User: Which surface of the target does this binder cover? The target is the probable calcium-binding protein CML33 from Arabidopsis thaliana, and the binder is a 91-residue minibinder.

Target sequence: MNNMSLSDIFERFDTSKDGKISWEEFRDAIHALSPSIPSEKLVEMFIQLDTNGDGQVDAAKFASCMDQTAQSSGGDVEKELKDAFKLYDINCDGKISANELHVVMTRLGEKCTVESCVGMVQAIDVDGDGYIRFVGV

Starting binder: PSKADILISKFNDTLQKIKNLIDSDNPPEEATRVFTMIFFALKNAFFIGKALHKELKRLGDKKSLKKVRAARKEVNEMLRFAIMIFKKFLN

Co-folded model of the target and the binder:
């Protein structure tokens, strides 16, 4: 098995490498993902992570927030994943074409071509059928 | 190769793809594309890992089951984080 872990994501956010994610590091990292996201939503996300309100998110708070979400939802990651997948599956047929992916990427403020989205589907599509499927493995 | 061998290979390939995407040094304009690719690769790892866990349980391979459970826990935690971010992006 690979040594992939949640800490790899944490390290991408902790650019100062002091073991903590500041509000500024969090803001800058999320704005790189979506420059158009409202500051209010960023604050909401950070407050969820900063459970003791000290303005910093260490690795323990980061991991604990994910565990608390699991307990609240009854641990149904598959249902949450299906709901998120549906935001890409515009025609509700259980699969995402390169054209559908392009529509969603455009909504996120990404200036990409349909050809770029074909490449993304090819990189993700385990079955090689030209679509991203919910269970398609 | 056995069904378990095929699923292990797919699972490992998918996990490596996710790690490479997380570790990649991208310009800021590529961040949305990279995040989206990470999200869908995590989705694939979730279902491959589920199928692998089921097959290893059927075979009674307790050693491999321990390794797969640990990896699935990491995948689930990453998925919850990605979903939290994703919901804010599209709302």
């Amino acid at each position: 098995m690979n040594n992939m872990s949640l800490s790899d994501i944490f390290e991408r956010f902790d650019t100062s490498k002091d073991g903590k994610i500041s509000w500024e590091e969090f803001r800058d990292a999320i704005h790189a993902l979506s420059p158009s996201i409202p500051s209010e939503k960023l604050v909401e996300m950070f407050i969820q992570l900063d459970t003791n309100g000290d303005g910093q998110v260490d690795a323990a708070k980061f991991a604990s927030c994910m565990d608390q979400t699991a307990q609240s939802s009854g641990g149904d990651v598959e249902k949450e994943l299906k709901d998120a997948f549906k935001l890409y599956d515009i025609n509700c047929d259980g699969k995402i074409s390169a054209n559908e992916l392009h529509v969603v990427m455009t909504r996120l403020g990404e200036k990409c071509t349909v050809e770029s989205c074909v490449g993304m589907v090819q990189a993700i599509d385990v079955d090689g059928d030209g679509y991203i499927r919910f269970v398609g493995v | 190769p056995s069904k378990a061998d095929i699923l292990i290979s797919k699972f490992n390939d998918t996990l490596q793809k996710i790690k490479n995407l997380i570790d990649s040094d991208n310009p800021p304009e590529e961040a949305t594309r990279v995040f989206t690719m990470i999200f869908f690769a995590l989705k694939n790892a979730f279902f491959i890992g589920k199928a692998l866990h089921k097959e290893l349980k059927r075979l009674g391979d307790k050693k491999s089951l321990k390794k797969v459970r640990a990896a699935r826990k990491e995948v689930n935690e990453m998925l919850r984080f990605a979903i939290m971010i994703f919901k804010k992006f599209l709302n």

Expert: It covers a broad, largely hydrophobic surface spanning both halves of the target. Binder helix 1 lies along the target's N-terminus, helix 2 mainly meets the C-terminal half, and helix 3 reaches across both halves. None of these binders has been made or assayed, so structures and outcomes alike are predictions. Each step is compared with the incumbent, the best design so far.

User: Suppose someone swaps in L to H at position 15, R to W at position 33 and F to W at position 46. Is that an upgrade for binding?

Expert: No, the prediction is more of a wash, so the start remains the incumbent. In helix 1, H15 loses the leucine's contacts with target N2 and M4. In helix 2, W33 spreads beyond target M120 to M105, E110, C112, S116 and C117, while W46 keeps the phenylalanine's partners. Gains and losses may cancel.

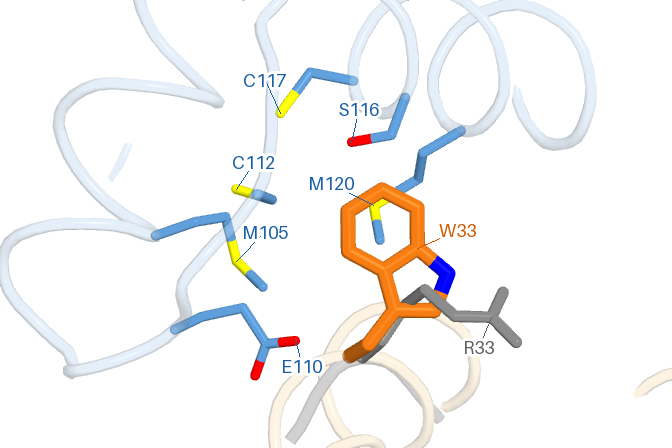
R to W at position 33, with the old side chain gray, the new one orange, and target residues including M105, E110 and M120 blue. Throughout, dashed lines are the polar contacts of just the one model drawn; the text counts only contacts that most of the models share.

User: How does binding shift, if at all, with M to K at position 78 and F to I at position 86?

Expert: Predicted binding shifts upward, and both helix 3 substitutions enter the incumbent. M78 touches target M4, S5, L6 and I9, whereas K78 reaches only I9. I86 keeps target A84 and Y88 but leaves L87. Nearby, binder K87 gains a salt bridge to target E80. A smaller residue at 86 may let the helix settle better, though neither substitution is isolated.

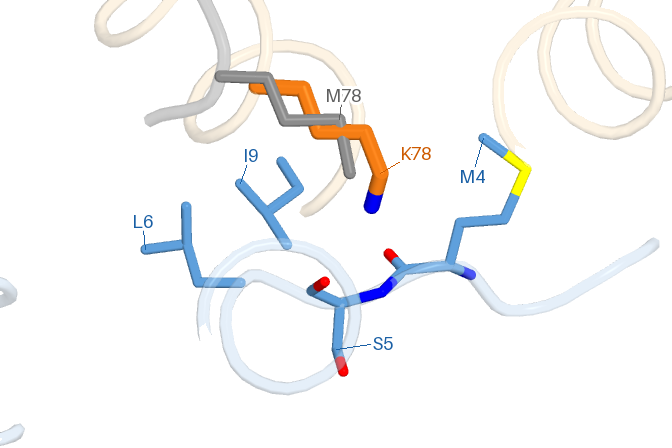
M to K at position 78, beside target M4, S5, L6 and I9.

User: Is the binder improved by T to I at position 32, N to F at position 44 and V to I at position 68?

Expert: It appears not; modelled binding is far worse, and the incumbent stays. In helix 2, T32 and N44 hydrogen-bond to the target backbone at L33 and I124, respectively. Both bonds vanish, although I32 keeps the threonine's packing and F44 meets target V126 and G136. Position 68 makes no steady contact either way. The likely cost is leaving backbone groups without their polar partners.

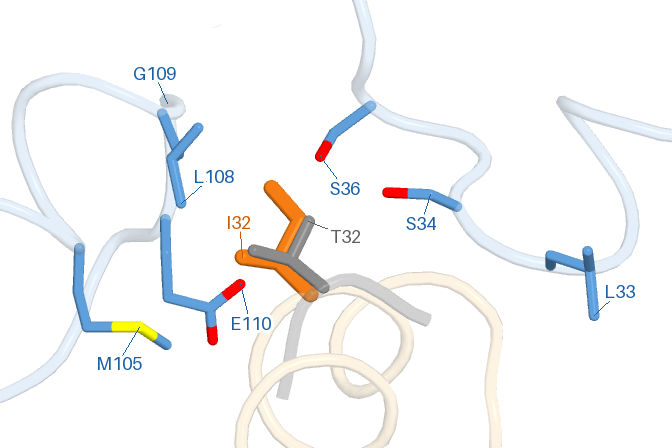
T to I at position 32, near target L33, M105, L108 and E110.

User: Sort R to F at position 80 plus K to D at position 88 into one of three bins: stronger binder, weaker binder or no change.

Expert: No change is predicted, so neither is kept. In helix 3, F80 trades the arginine's contacts with target A70 and V77 for the hydrophobic L49, F62 and M66. D88 leaves target M45 and Q48 and pairs with K41, but sits near the like-charged E44. These look like even exchanges.

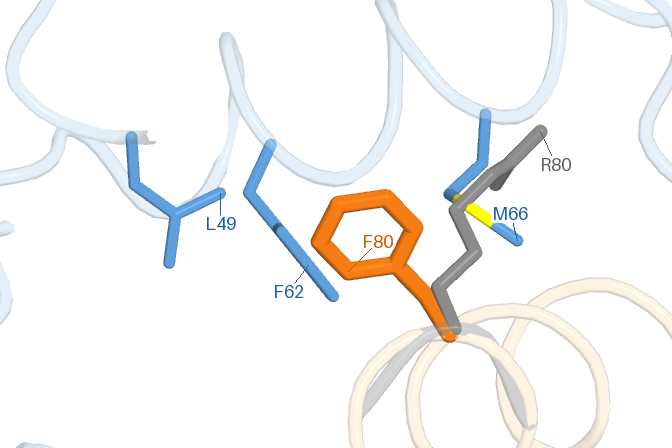
R to F at position 80, with the old binder laid onto the new pose, near target L49, F62 and M66.

User: Is binding lower or higher after K to L at position 88 alone?

Expert: Neither; it is computed to be essentially the same, and the lysine stays. Leucine gives up target M45 and the hydrogen bond to Q48, instead resting against I30, I37 and K41, with a backbone hydrogen bond to K41. This mixed patch seems to accept either chemistry.

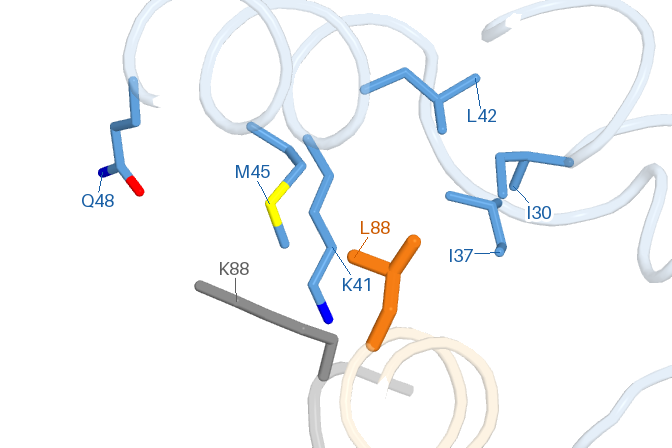
K to L at position 88, among target I30, I37, K41, M45 and Q48.

User: What is the net effect of I to V at position 86?

Expert: A slight net gain in predicted binding, and V86 is carried forward. Both side chains sit against target A84 and Y88, so the contacts do not explain the difference. Valine is one carbon smaller and still nonpolar, which may make for an easier fit.

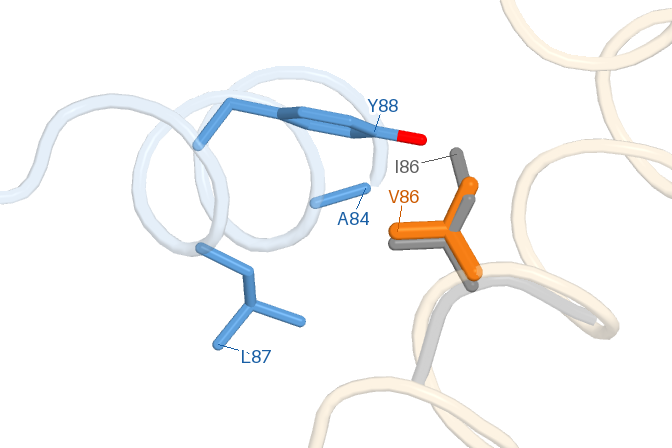
I to V at position 86, beside target A84, L87 and Y88.

User: Suppose the substitutions are V to T at position 86, K to L at position 88 and F to A at position 89. Is that an upgrade?

Expert: No, a predicted downgrade, and none is kept. T86 still meets target A84 and Y88, and A89 still meets I37. L88 lies against target I37, K41 and M45, where the lysine only grazes K41 and Q48. That leucine is neutral alone in the earlier background, so suspicion falls elsewhere, perhaps on threonine placing a hydroxyl where valine offers a methyl.

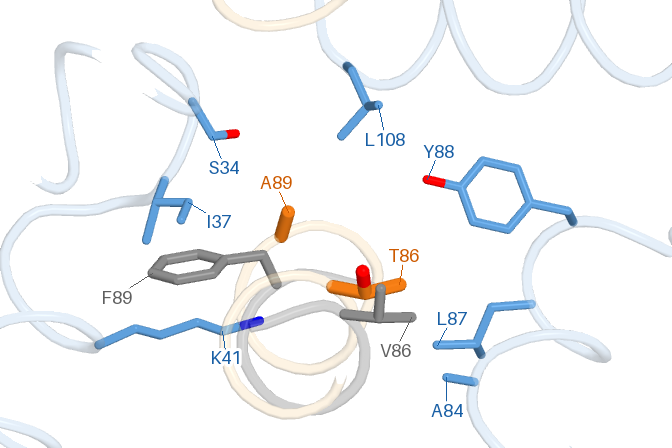
F to A at position 89 and V to T at position 86, near target I37, A84 and Y88.

User: Can you tell me how binding shifts with F to L at position 46, K to M at position 78 and I to V at position 83?

Expert: It shifts downward in the prediction, so the incumbent holds. F46 spans target V77, E78 and L81, but L46 reaches only V77. V83 keeps the isoleucine's partners, target E80, L81 and A84. M78 regains target M4, S5, L6 and I9, where the incumbent's lysine has no steady contact. Thinner packing around target L81 may outweigh that recovery.

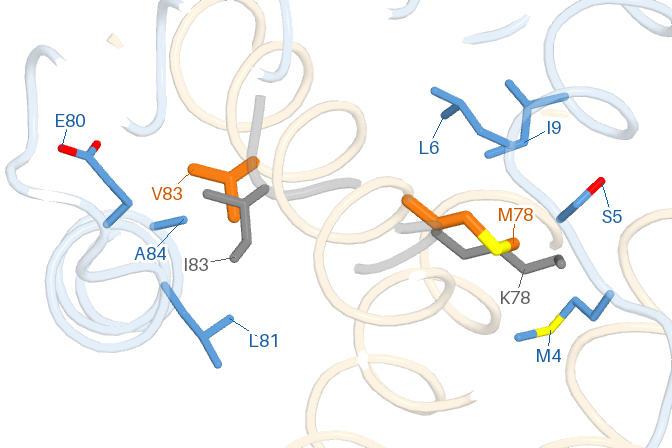
K to M at position 78 and I to V at position 83, with target M4, L6, I9, L81 and A84.

User: Is the binder improved by E to G at position 29 and K to A at position 88?

Expert: It appears not; expected binding worsens, and both are dropped. Position 29 only brushes target E110 before and after, and position 88 stays in marginal contact around target K41. These contacts explain little. Glycine may loosen helix 2, and the lost salt bridge between binder K87 and target E80 may contribute.

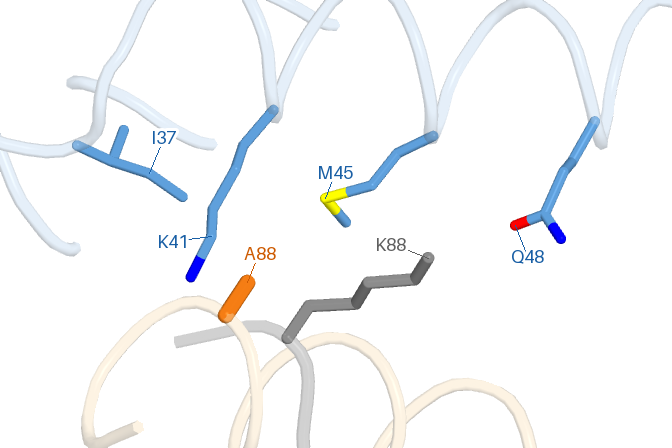
K to A at position 88, near target I37, K41, M45 and Q48.

User: Which bin takes V to T at position 86 with K to Y at position 88: stronger, weaker or no change?

Expert: Weaker, as modelled, leaving the incumbent in place. T86 retains target A84 and Y88, while the new tyrosine reaches target M45 and L49. The pose shifts, and binder F81 loses target L33 and F62. Both variants carrying T86 fare worse, suggesting that polarity is unwelcome there, though the bulky tyrosine could also be responsible.

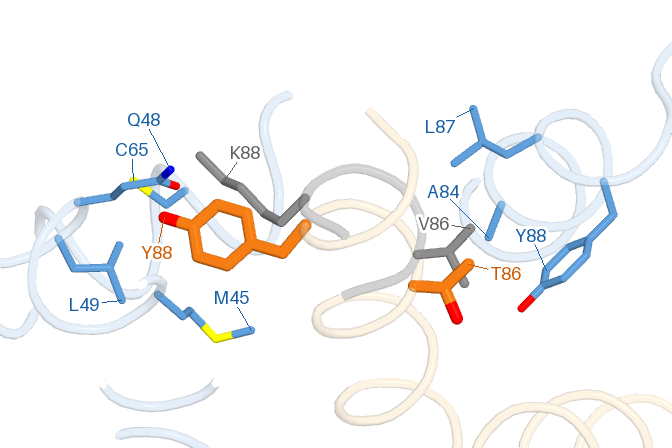
V to T at position 86 and K to Y at position 88, with target M45, L49, A84 and Y88.

User: Is binding lower or higher after P to I at position 28 and T to L at position 36?

Expert: Lower, by prediction, so neither helix 2 substitution is kept. P28 only skims target P35, whereas I28 contacts target N2 and A32, with a backbone hydrogen bond to N2. L36 keeps target Y88 and M105 but loses M120. The larger leucine may fit poorly, or the proline may help start the helix.

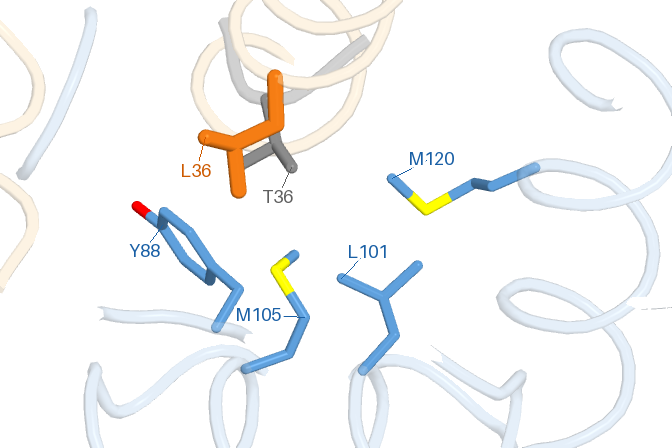
T to L at position 36, among target Y88, L101, M105 and M120.

User: What is the net effect of N to P at position 26, E to L at position 77 and K to M at position 78?

Expert: A slight net gain in computed binding, and all three join the incumbent. None of the outgoing residues has a steady target contact. P26, in a loop, just grazes target R12. In helix 3, L77 nestles against target L6, M66 and D67, and M78 covers target M4, S5, L6 and I9. Leucine also removes a negative charge that lies near target D67 in the starting design. M78 appears in a losing step too, so it cannot claim the credit alone.

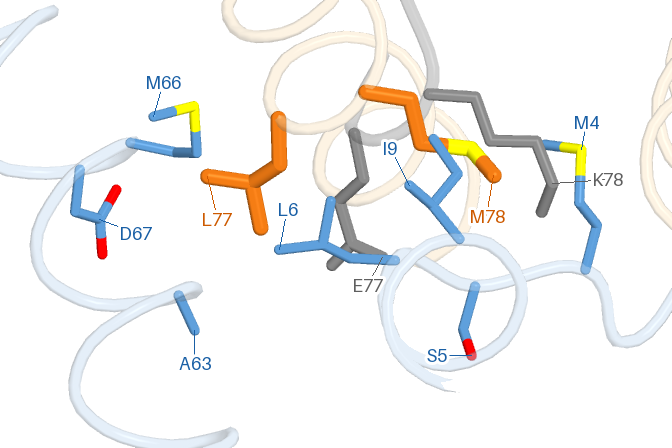
K to M at position 78 and E to L at position 77, with target M4, L6, I9, M66 and D67.

User: Suppose someone adds A to Q at position 41 and F to A at position 89. Is that an upgrade?

Expert: Yes, a slight predicted upgrade, and both are carried forward. In helix 2, A41 has no steady contact, but Q41 hydrogen-bonds to the backbone of target A123, which binder K17 releases. A89 keeps target I37 while giving up S34 and L108. The new bond may outweigh the lost packing, although this step does not separate the two.

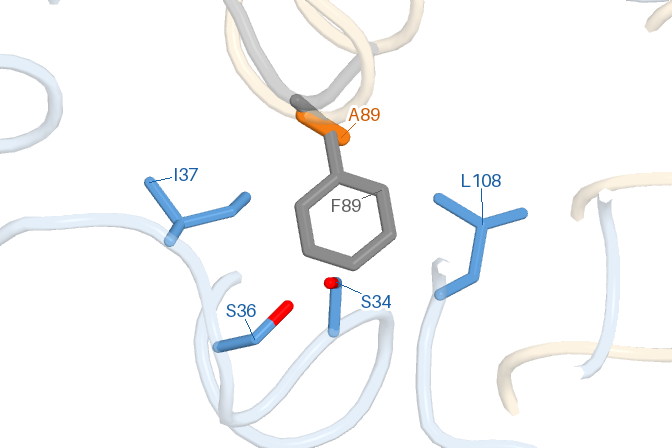
F to A at position 89, near target S34, S36, I37 and L108.

User: How does binding shift with K to T at position 19, F to L at position 40 and F to I at position 81?

Expert: Modelled binding shifts downward, and the incumbent stands. In helix 1, T19 loses the salt bridge to target D8. In helix 2, L40 retains target I124 and I132 but no longer reaches F85, Y88 or I96. In helix 3, I81 keeps target I9, F13, F62 and M66. An underfilled pocket at 40 and the missing charge pair are plausible causes.

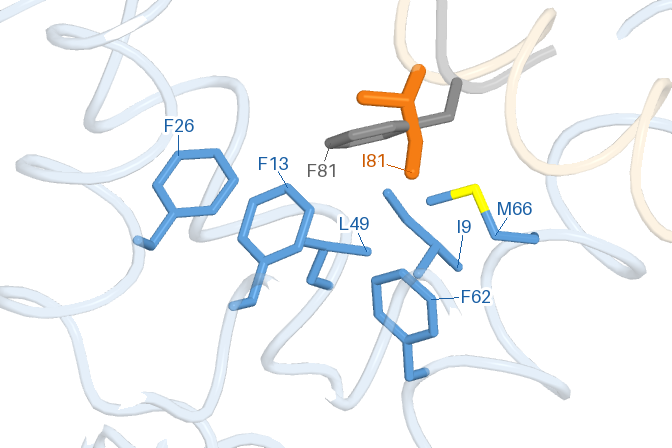
F to I at position 81, among target I9, F13, F62 and M66.

User: Is the binder improved by R to N at position 80 and M to Y at position 84?

Expert: It appears not; predicted binding worsens, and neither is kept. Here R80 forms a salt bridge with target E80 and a hydrogen bond to S73, while lying along M66, A70 and V77. The shorter N80 keeps target A70 and bonds to the M66 backbone. Y84 retains the methionine's contact with target M45 and adds a hydrogen bond to Q48. Those bonds may not repay the arginine's lost contacts, or the tyrosine may fit less well.

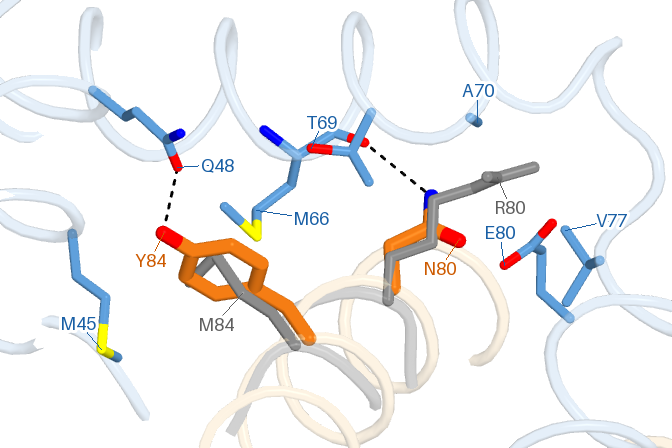
R to N at position 80 and M to Y at position 84, with target M45, Q48, M66, A70 and E80.

User: Which design is best overall, and what does this target want from a binder?

Expert: The best is the current incumbent: PSKADILISKFNDTLQKIKNLIDSDPPPEEATRVFTMIFFQLKNAFFIGKALHKELKRLGDKKSLKKVRAARKEVNLMLRFAIMIVKKALN

It carries N to P at position 26, A to Q at position 41, E to L at position 77, F to V at position 86 and F to A at position 89, with position 78 back at methionine. Its predicted binding is far better than the start's, and its interface is modelled with confidence.

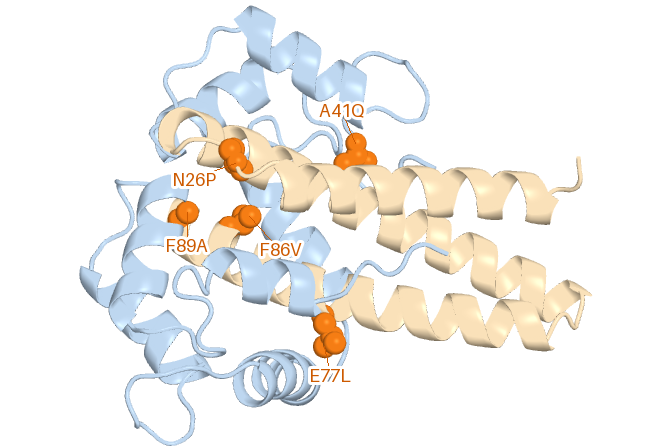
The whole final complex, with the target pale blue, the binder pale orange and side chains that differ from the start as orange spheres.

The predictions favor a hydrophobic face on binder helices 2 and 3: F40 in the pocket around target F85 and Y88, F46 and I83 against target L81, and L77, M78 and F81 over target L6, I9 and M66. Binder position 86 does best with a small nonpolar side chain, and valine there is the only gain isolated by a single substitution.

They also favor polar side chains that meet the target's backbone, namely binder T32, N44 and Q41, with K19 and R80 facing target D8 and E80. Binder position 88 accepts lysine or leucine, and 89 need not be aromatic.

The changes they disfavor mostly come in groups, so individual blame is uncertain: shrinking F40 or F46, threonine at 86, glycine at 29, leucine at 36 and, above all, replacing the hydrogen-bonding T32 and N44 with hydrophobic residues.